A phenylalanine on one helix, set among glutamates and an arginine, is the most distinctive residue of this site. The target is an XRE family transcriptional regulator from Betaproteobacteria, and the binder is a nanobody. All structures and binding outcomes here are computed predictions, not measurements.

Target sequence: MKQRDYETLRQHLATNLKKFRREHALSQERLSFEAELDRTYVSQIERSLGNPSLLVIAALATALGKDVCELLSAPPPRQRAK

Starting nanobody: QVQLQESGGGLVQAGESLRLSCAASGGTSSIAAMGWFRQAPGKEREFVASIRVDTGGAYAMDFVKGRFTISRDNSKNTLYLQMNSLKPEDTAVYYCAARLETGRLFTVDTPAYWGQGTQVTVSS

Co-folded model of the target and the binder:
């Protein structure tokens, strides 16, 4: 299938969220607070756990100053090839 | 335009307390959150604590947790920082800041308005 399945989307969200959070030097707990989420919710998302609603994803995007699409996009490959 | 005016800084001994105030005036109805930052000599300005205007939800960094309490008096548009058990490493200029954007992170880059700062000096 050409579309990303749910497990792949969870992994991409986890990867992107961790990246953007680290760009601001934030703990998982602090980002949860800023997005008005339970203290452990960012940790759960970054472990590819839970089933975040559109509302939750939008709150995280708003906190980070990102578009929701940036949180859900396929991250660039980690391999470096020239 | 929002104006922020800090007060309450000074020289104290280690273990003592201070209460900082920040009076907000002007177009204050647009403020979504207020917070405190500090800048020690030779260091970058760092976030200390914030409070949301709409809910009163507050957050403080681990290095001040249990010692500093942020609060706000809605009727006076005044932000407070109660600083207990002060240590020499708390010595810094403390800045009040206001953020207009609902739900946006409160970092050094996001406040729309800053106060001029108030000096806190903690001697050993």

Numbering is sequential along each chain, without an antibody scheme. That phenylalanine is target F33, and the nanobody's CDR2 lies against it, while CDR3 reaches target H24, L26, E34 and A63 to G65. Every change is in the nanobody and is compared with the baseline, the best design so far.

## Design 1: R52K, A58S

In CDR2, R52 packs and forms a salt bridge with target E36, while A58 grazes F33. In this variant, predicted recognition improves, making it the baseline. K52 keeps the salt bridge, leans on F33 and hydrogen bonds to its backbone; S58 still only grazes it. The slimmer lysine may fit better, but neither change is tested alone.

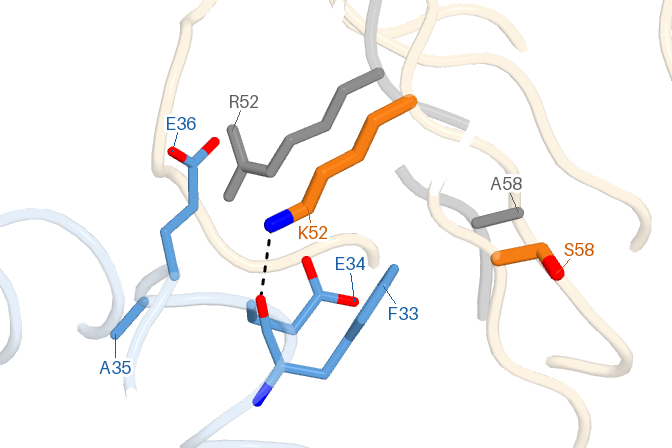
R52K and A58S near target F33 and E36, with old side chains gray, new ones orange and target residues blue. Throughout, dashed lines are the polar contacts of just the one model drawn; the text follows the consensus of the predictions, so the two can differ.

## Design 2: F106L

In CDR3, F106 hydrogen bonds through its backbone to target R30. Placed in the baseline, leucine shifts predicted binding unfavorably, and no reliable pose emerges. Leucine has the same backbone, so the ring may help hold the loop in shape.

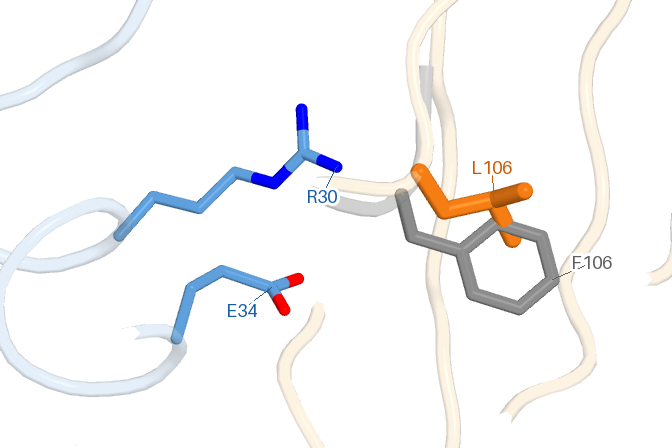
F106L beside target R30 and E34.

## Design 3: A32Y, G57R, T102R, R104G

A32 in CDR1 has no steady partner, G57 brushes target F33, T102 brushes T62, and R104 bonds to the A63 backbone and rests on G65. In silico, the set should raise affinity, and it becomes the baseline.

Y32 hydrogen bonds to target E36, and R102 takes over that salt bridge from K52. R57 lies against F33 and bonds to the L37 backbone, while G104 pairs backbones with T62. Arginines plausibly suit this acidic, aromatic patch, though the credit is shared.

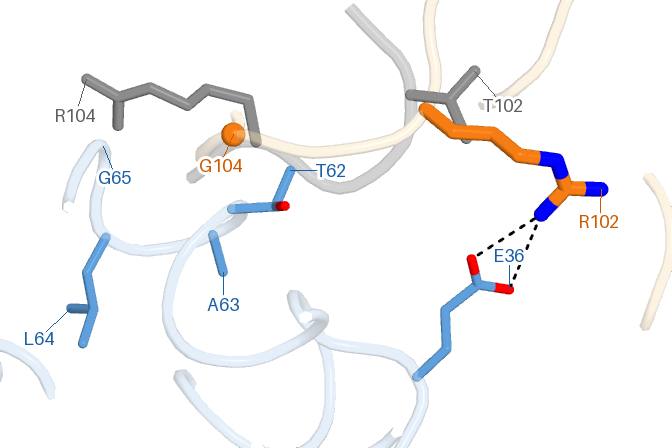
R104G and T102R with target E36 and T62 to G65.

## Design 4: Y32A, R57G

These reversions remove the side chains contacting target E36, F33 and L37. Predicted recognition is far poorer than the baseline's, with no dependable pose. At least one of the two side chains appears important.

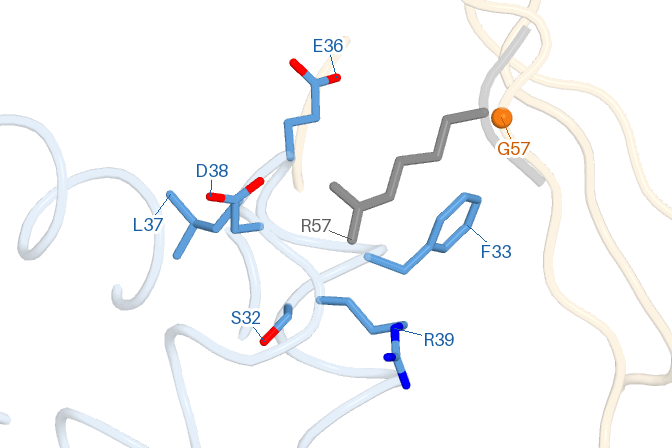
R57G near target F33, E36 and L37.

## Design 5: R57K, R102K, G104P, F106H

R57 holds target F33 and L37, R102 pairs with E36, and the backbones of G104 and F106 bond to T62, R30 and E34. Together, the changes shift modelled binding very unfavorably, leaving the pose uncertain. Both lysines preserve charge, but proline constrains the backbone and histidine replaces a hydrophobic ring; any of the four could be responsible.

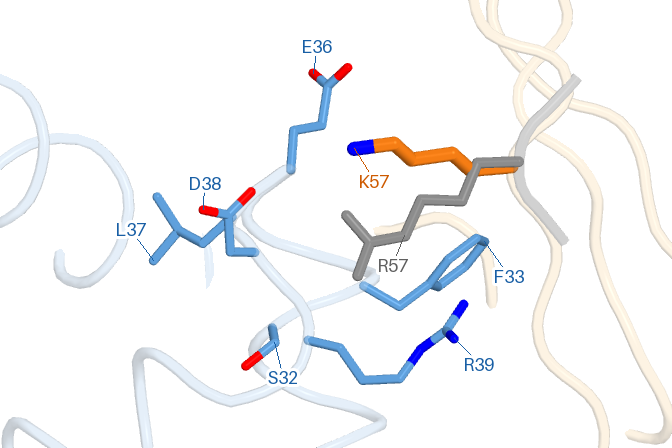
R57K overlaid on the baseline's pose, near target F33 and L37.

## Design 6: R99Y

R99 in CDR3 makes only marginal contact with target E34. In silico, tyrosine should lower affinity sharply, and the complex has no reliable pose. So slight a contact doesn't explain this; charge near E34 or support for the loop may matter.

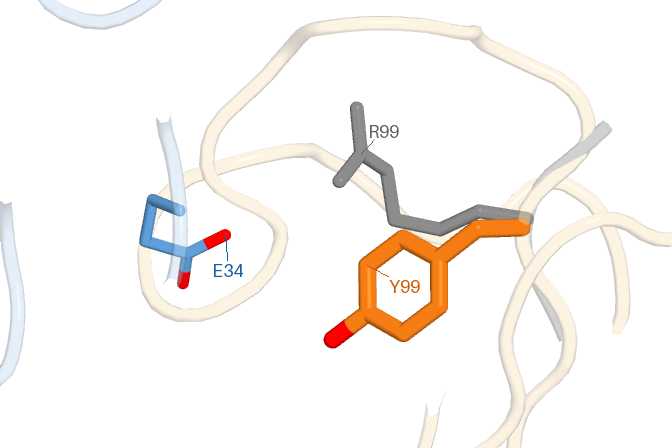
R99Y overlaid on the baseline's pose, beside target E34.

## Design 7: K52L, G103S, L105Y, F106K

K52 contacts target F33 and E34, G103 skims T62, L105 nestles among H24, L26, E34 and A63, and F106 bonds to R30 and E34. Recognition is predicted to be much poorer, with no trustworthy pose. Tyrosine may crowd the pocket, or lysine may sit badly near target R30, but the causes can't be separated.

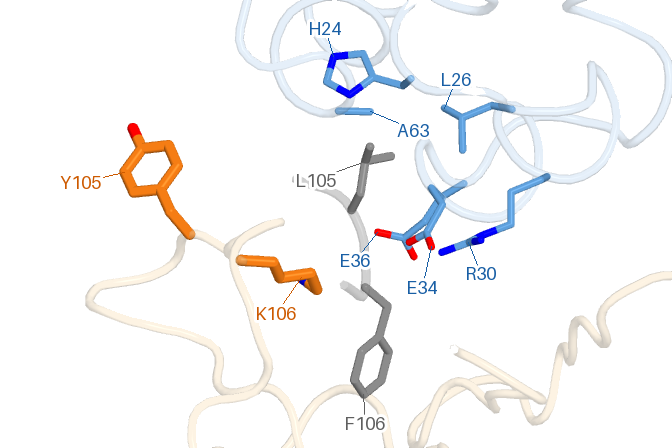
L105Y and F106K overlaid on the baseline's pose, near target H24, L26, R30 and E34.

## Design 8: G103R

G103 in CDR3 only skims target T62. Arginine here shifts predicted binding favorably and joins the baseline. R103 rests against target G65 and hydrogen bonds to its backbone, while L105 pairs backbones with A63. A long hydrogen bond donor probably suits the backbone exposed just past this helix.

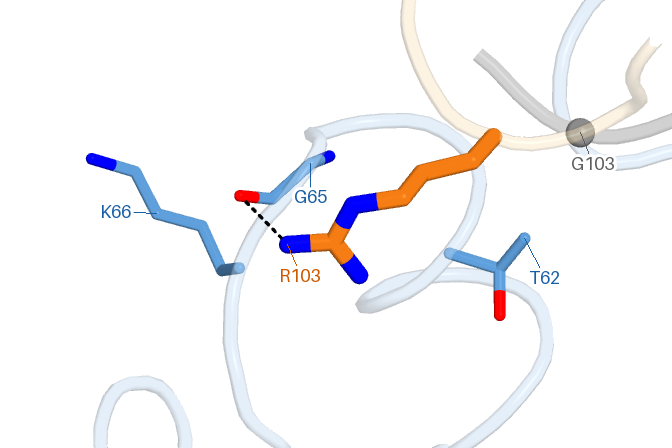
G103R with target T62, G65 and K66.

## Design 9: Y59Q, G104M

Y59 in CDR2 hydrogen bonds to target S27 and lies across E29, R30 and F33; G104 bonds to T62. In silico, this pair should lower affinity greatly, and no pose is convincing. Glutamine lacks the ring's broad packing face, although methionine may also contribute.

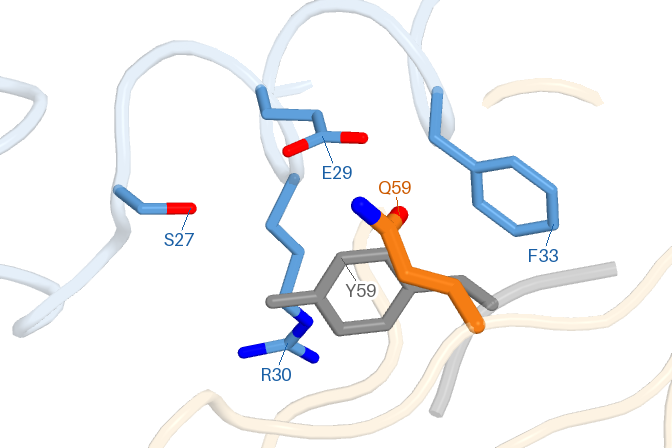
Y59Q near target S27, E29, R30 and F33.

## Design 10: L100T, L105P

In CDR3, L100 has no steady partner, while L105 fills the pocket at target H24, L26, E34 and A63 and bonds to the A63 backbone. Predicted recognition improves, and both changes carry forward.

P105 contacts H24, L26, E34 and L64 but cannot donate the backbone bond. Nanobody Y32 and R99 also lose contacts with target E36 and E34. A stiffer loop might compensate, though T100, still without a partner, could act indirectly.

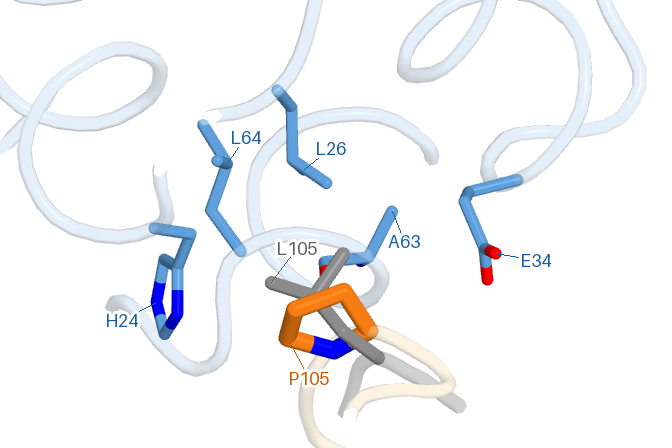
L105P among target H24, L26, E34, A63 and L64.

## Design 11: S29F, P111A

Neither S29 in CDR1 nor P111 in CDR3 steadily touches the target. These changes leave predicted binding about where it was, so the baseline stands. The new residues also stay clear, and salt bridges gained from K52 and R99 to target E34 bring no evident benefit.

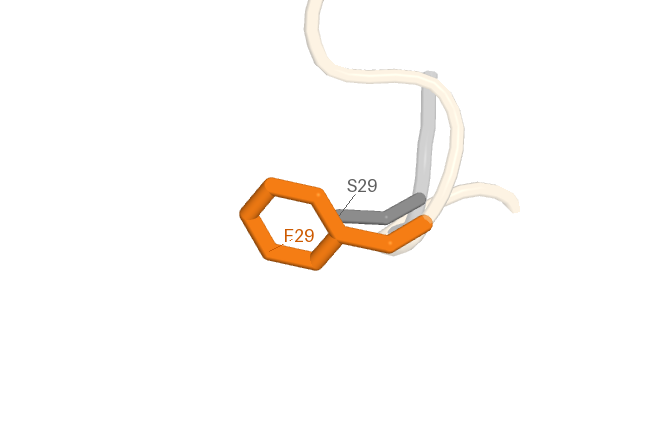
S29F, with no target residue close enough to draw.

## Design 12: K52R, R57K, S58A, R103G

K52 contacts target F33, E34 and E36, R57 holds F33 and L37, S58 grazes F33, and R103 grips G65. In silico, this combination should lower affinity substantially. R52 forms a salt bridge with E36, but packing on F33 fades at positions 50, 52 and 57, and the L37 and G65 bonds vanish. Those losses probably outweigh the added ion pair.

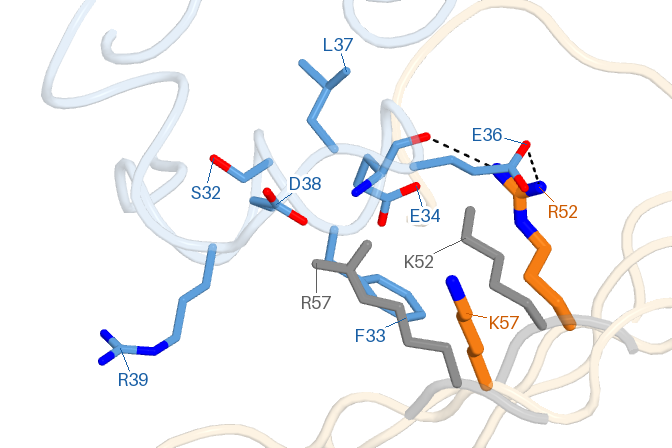
K52R and R57K around target F33, E34, E36 and L37.

## Design 13: S58G, Y59W, R103M, G104L

S58 grazes target F33, Y59 spans S27 to F33, and R103 and G104 bond to G65 and T62. Modelled recognition is far poorer, without a dependable pose. Tryptophan lacks the hydroxyl and methionine the side-chain donors, though neither is isolated as the cause.

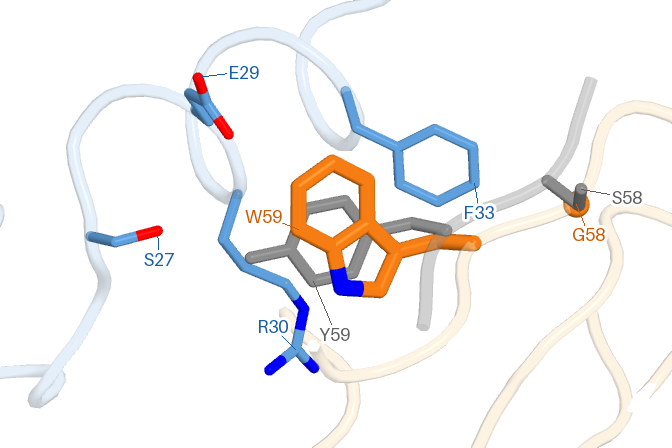
Y59W and S58G near target S27, E29, R30 and F33.

## Design 14: G104I, F106L

The backbone of G104 bonds to target T62, and that of F106 to R30 and E34. The pair shifts predicted binding strongly for the worse. Only the R30 bond survives, while R103 releases target G65 and P105 leaves H24. Branched isoleucine may distort the loop, but F106L was already unfavorable alone.

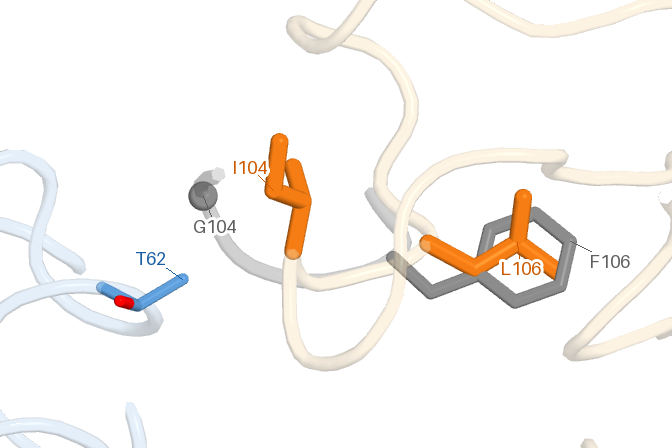
G104I and F106L near target T62, with the old binder overlaid on the new pose.

## Design 15: S58A, G104Y, P105L, P111A

S58 grazes target F33, G104 bonds to T62, P105 occupies the pocket, and P111 has no steady partner. In silico, affinity should fall steeply. Y104 keeps the T62 bond and L105 regains the A63 bond, but Y104 now rests on G65 and R103 loses its hold there. The tyrosine may be displacing that arginine.

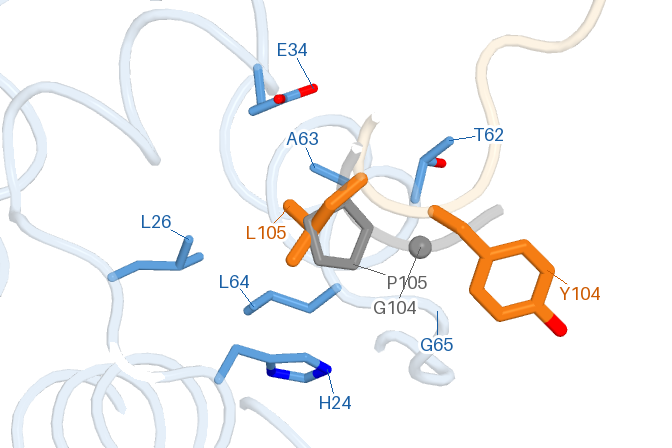
P105L and G104Y near target H24, L26, T62, A63 and G65.

## Design 16: S58N, P105I

S58 lightly touches target F33, and P105 sits against H24, L26, E34 and L64. Predicted recognition is poorer than the baseline's. N58 still only grazes F33, while I105 restores the A63 backbone bond but misses H24 and L64. Pocket fit may count for more than that bond.

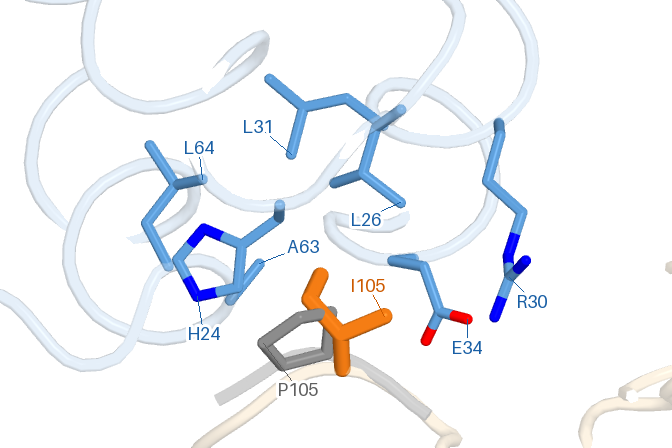
P105I among target H24, L26, E34, A63 and L64.

## Design 17: D109E

D109 in CDR3 has no lasting target contact. Glutamate leaves computed binding essentially where it was and is not kept. It preserves the charge and finds no partner either.

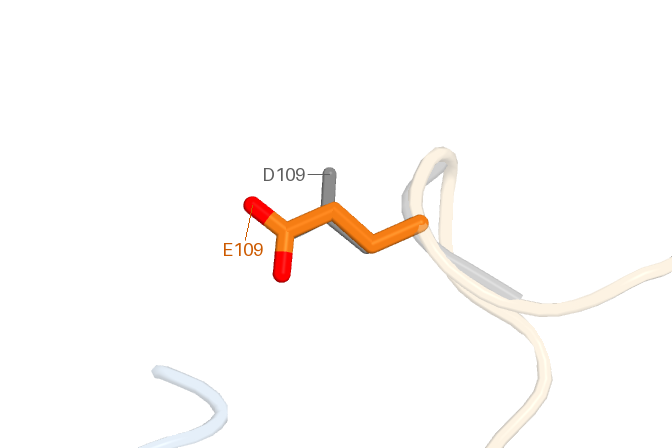
D109E, with no target residue within drawing range.

## Design 18: S29F

S29 in CDR1 has no steady partner on the target. In silico, this change alone should not appreciably alter affinity, so the baseline stays. The ring gains no contact, probably because it lies outside the interface.

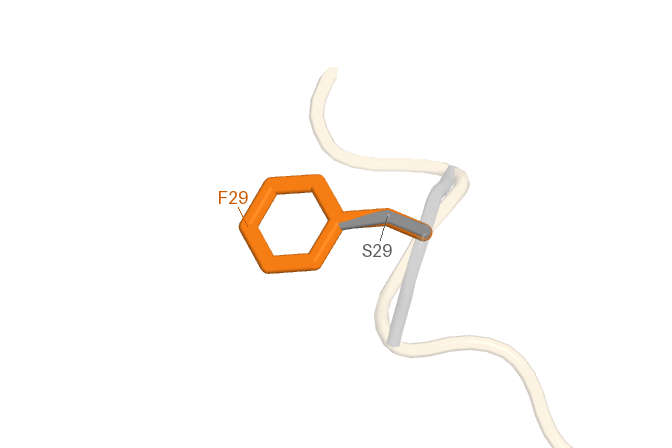
S29F, with no target residue near enough to show.

## What this target wants

The best overall is design 10, predicted to bind far better than the start, with a confidently modelled interface. It carries A32Y, R52K, G57R, A58S, L100T, T102R, G103R, R104G and L105P.

Final nanobody: QVQLQESGGGLVQAGESLRLSCAASGGTSSIYAMGWFRQAPGKEREFVASIKVDTGRSYAMDFVKGRFTISRDNSKNTLYLQMNSLKPEDTAVYYCAARTERRGPFTVDTPAYWGQGTQVTVSS

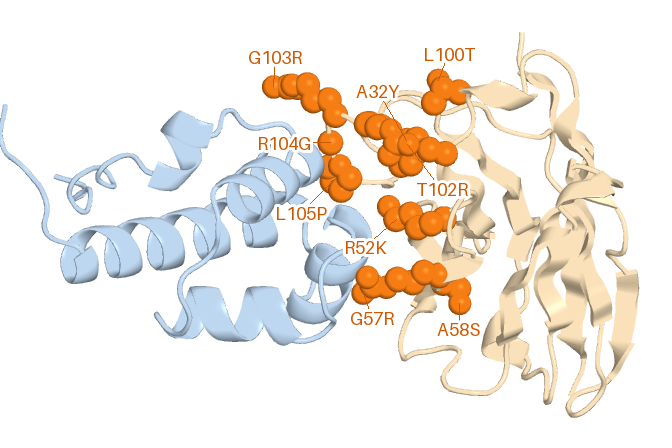
The final complex, with the target pale blue, the nanobody pale orange and side chains that differ from the start as orange spheres.

The predictions favor surrounding target F33 with nanobody S50, the long side chains of K52 and R57, and the ring of Y59, which also joins framework F47 against target R30. In CDR3 they favor arginines: R102 for target E36, R103 for the G65 backbone, and R99 near E34. They also favor glycine at 104, a compact nonpolar residue at 105 (proline in the best design) for the H24, L26 and L64 pocket, and phenylalanine at 106.

Avoid R99Y and F106L, each predicted to weaken binding on its own. Be wary of replacing R57 or Y59, or putting bulk back at 104, although that evidence comes from combined changes. The changes tried at 29, 109 and 111, away from the target, offer no predicted gain.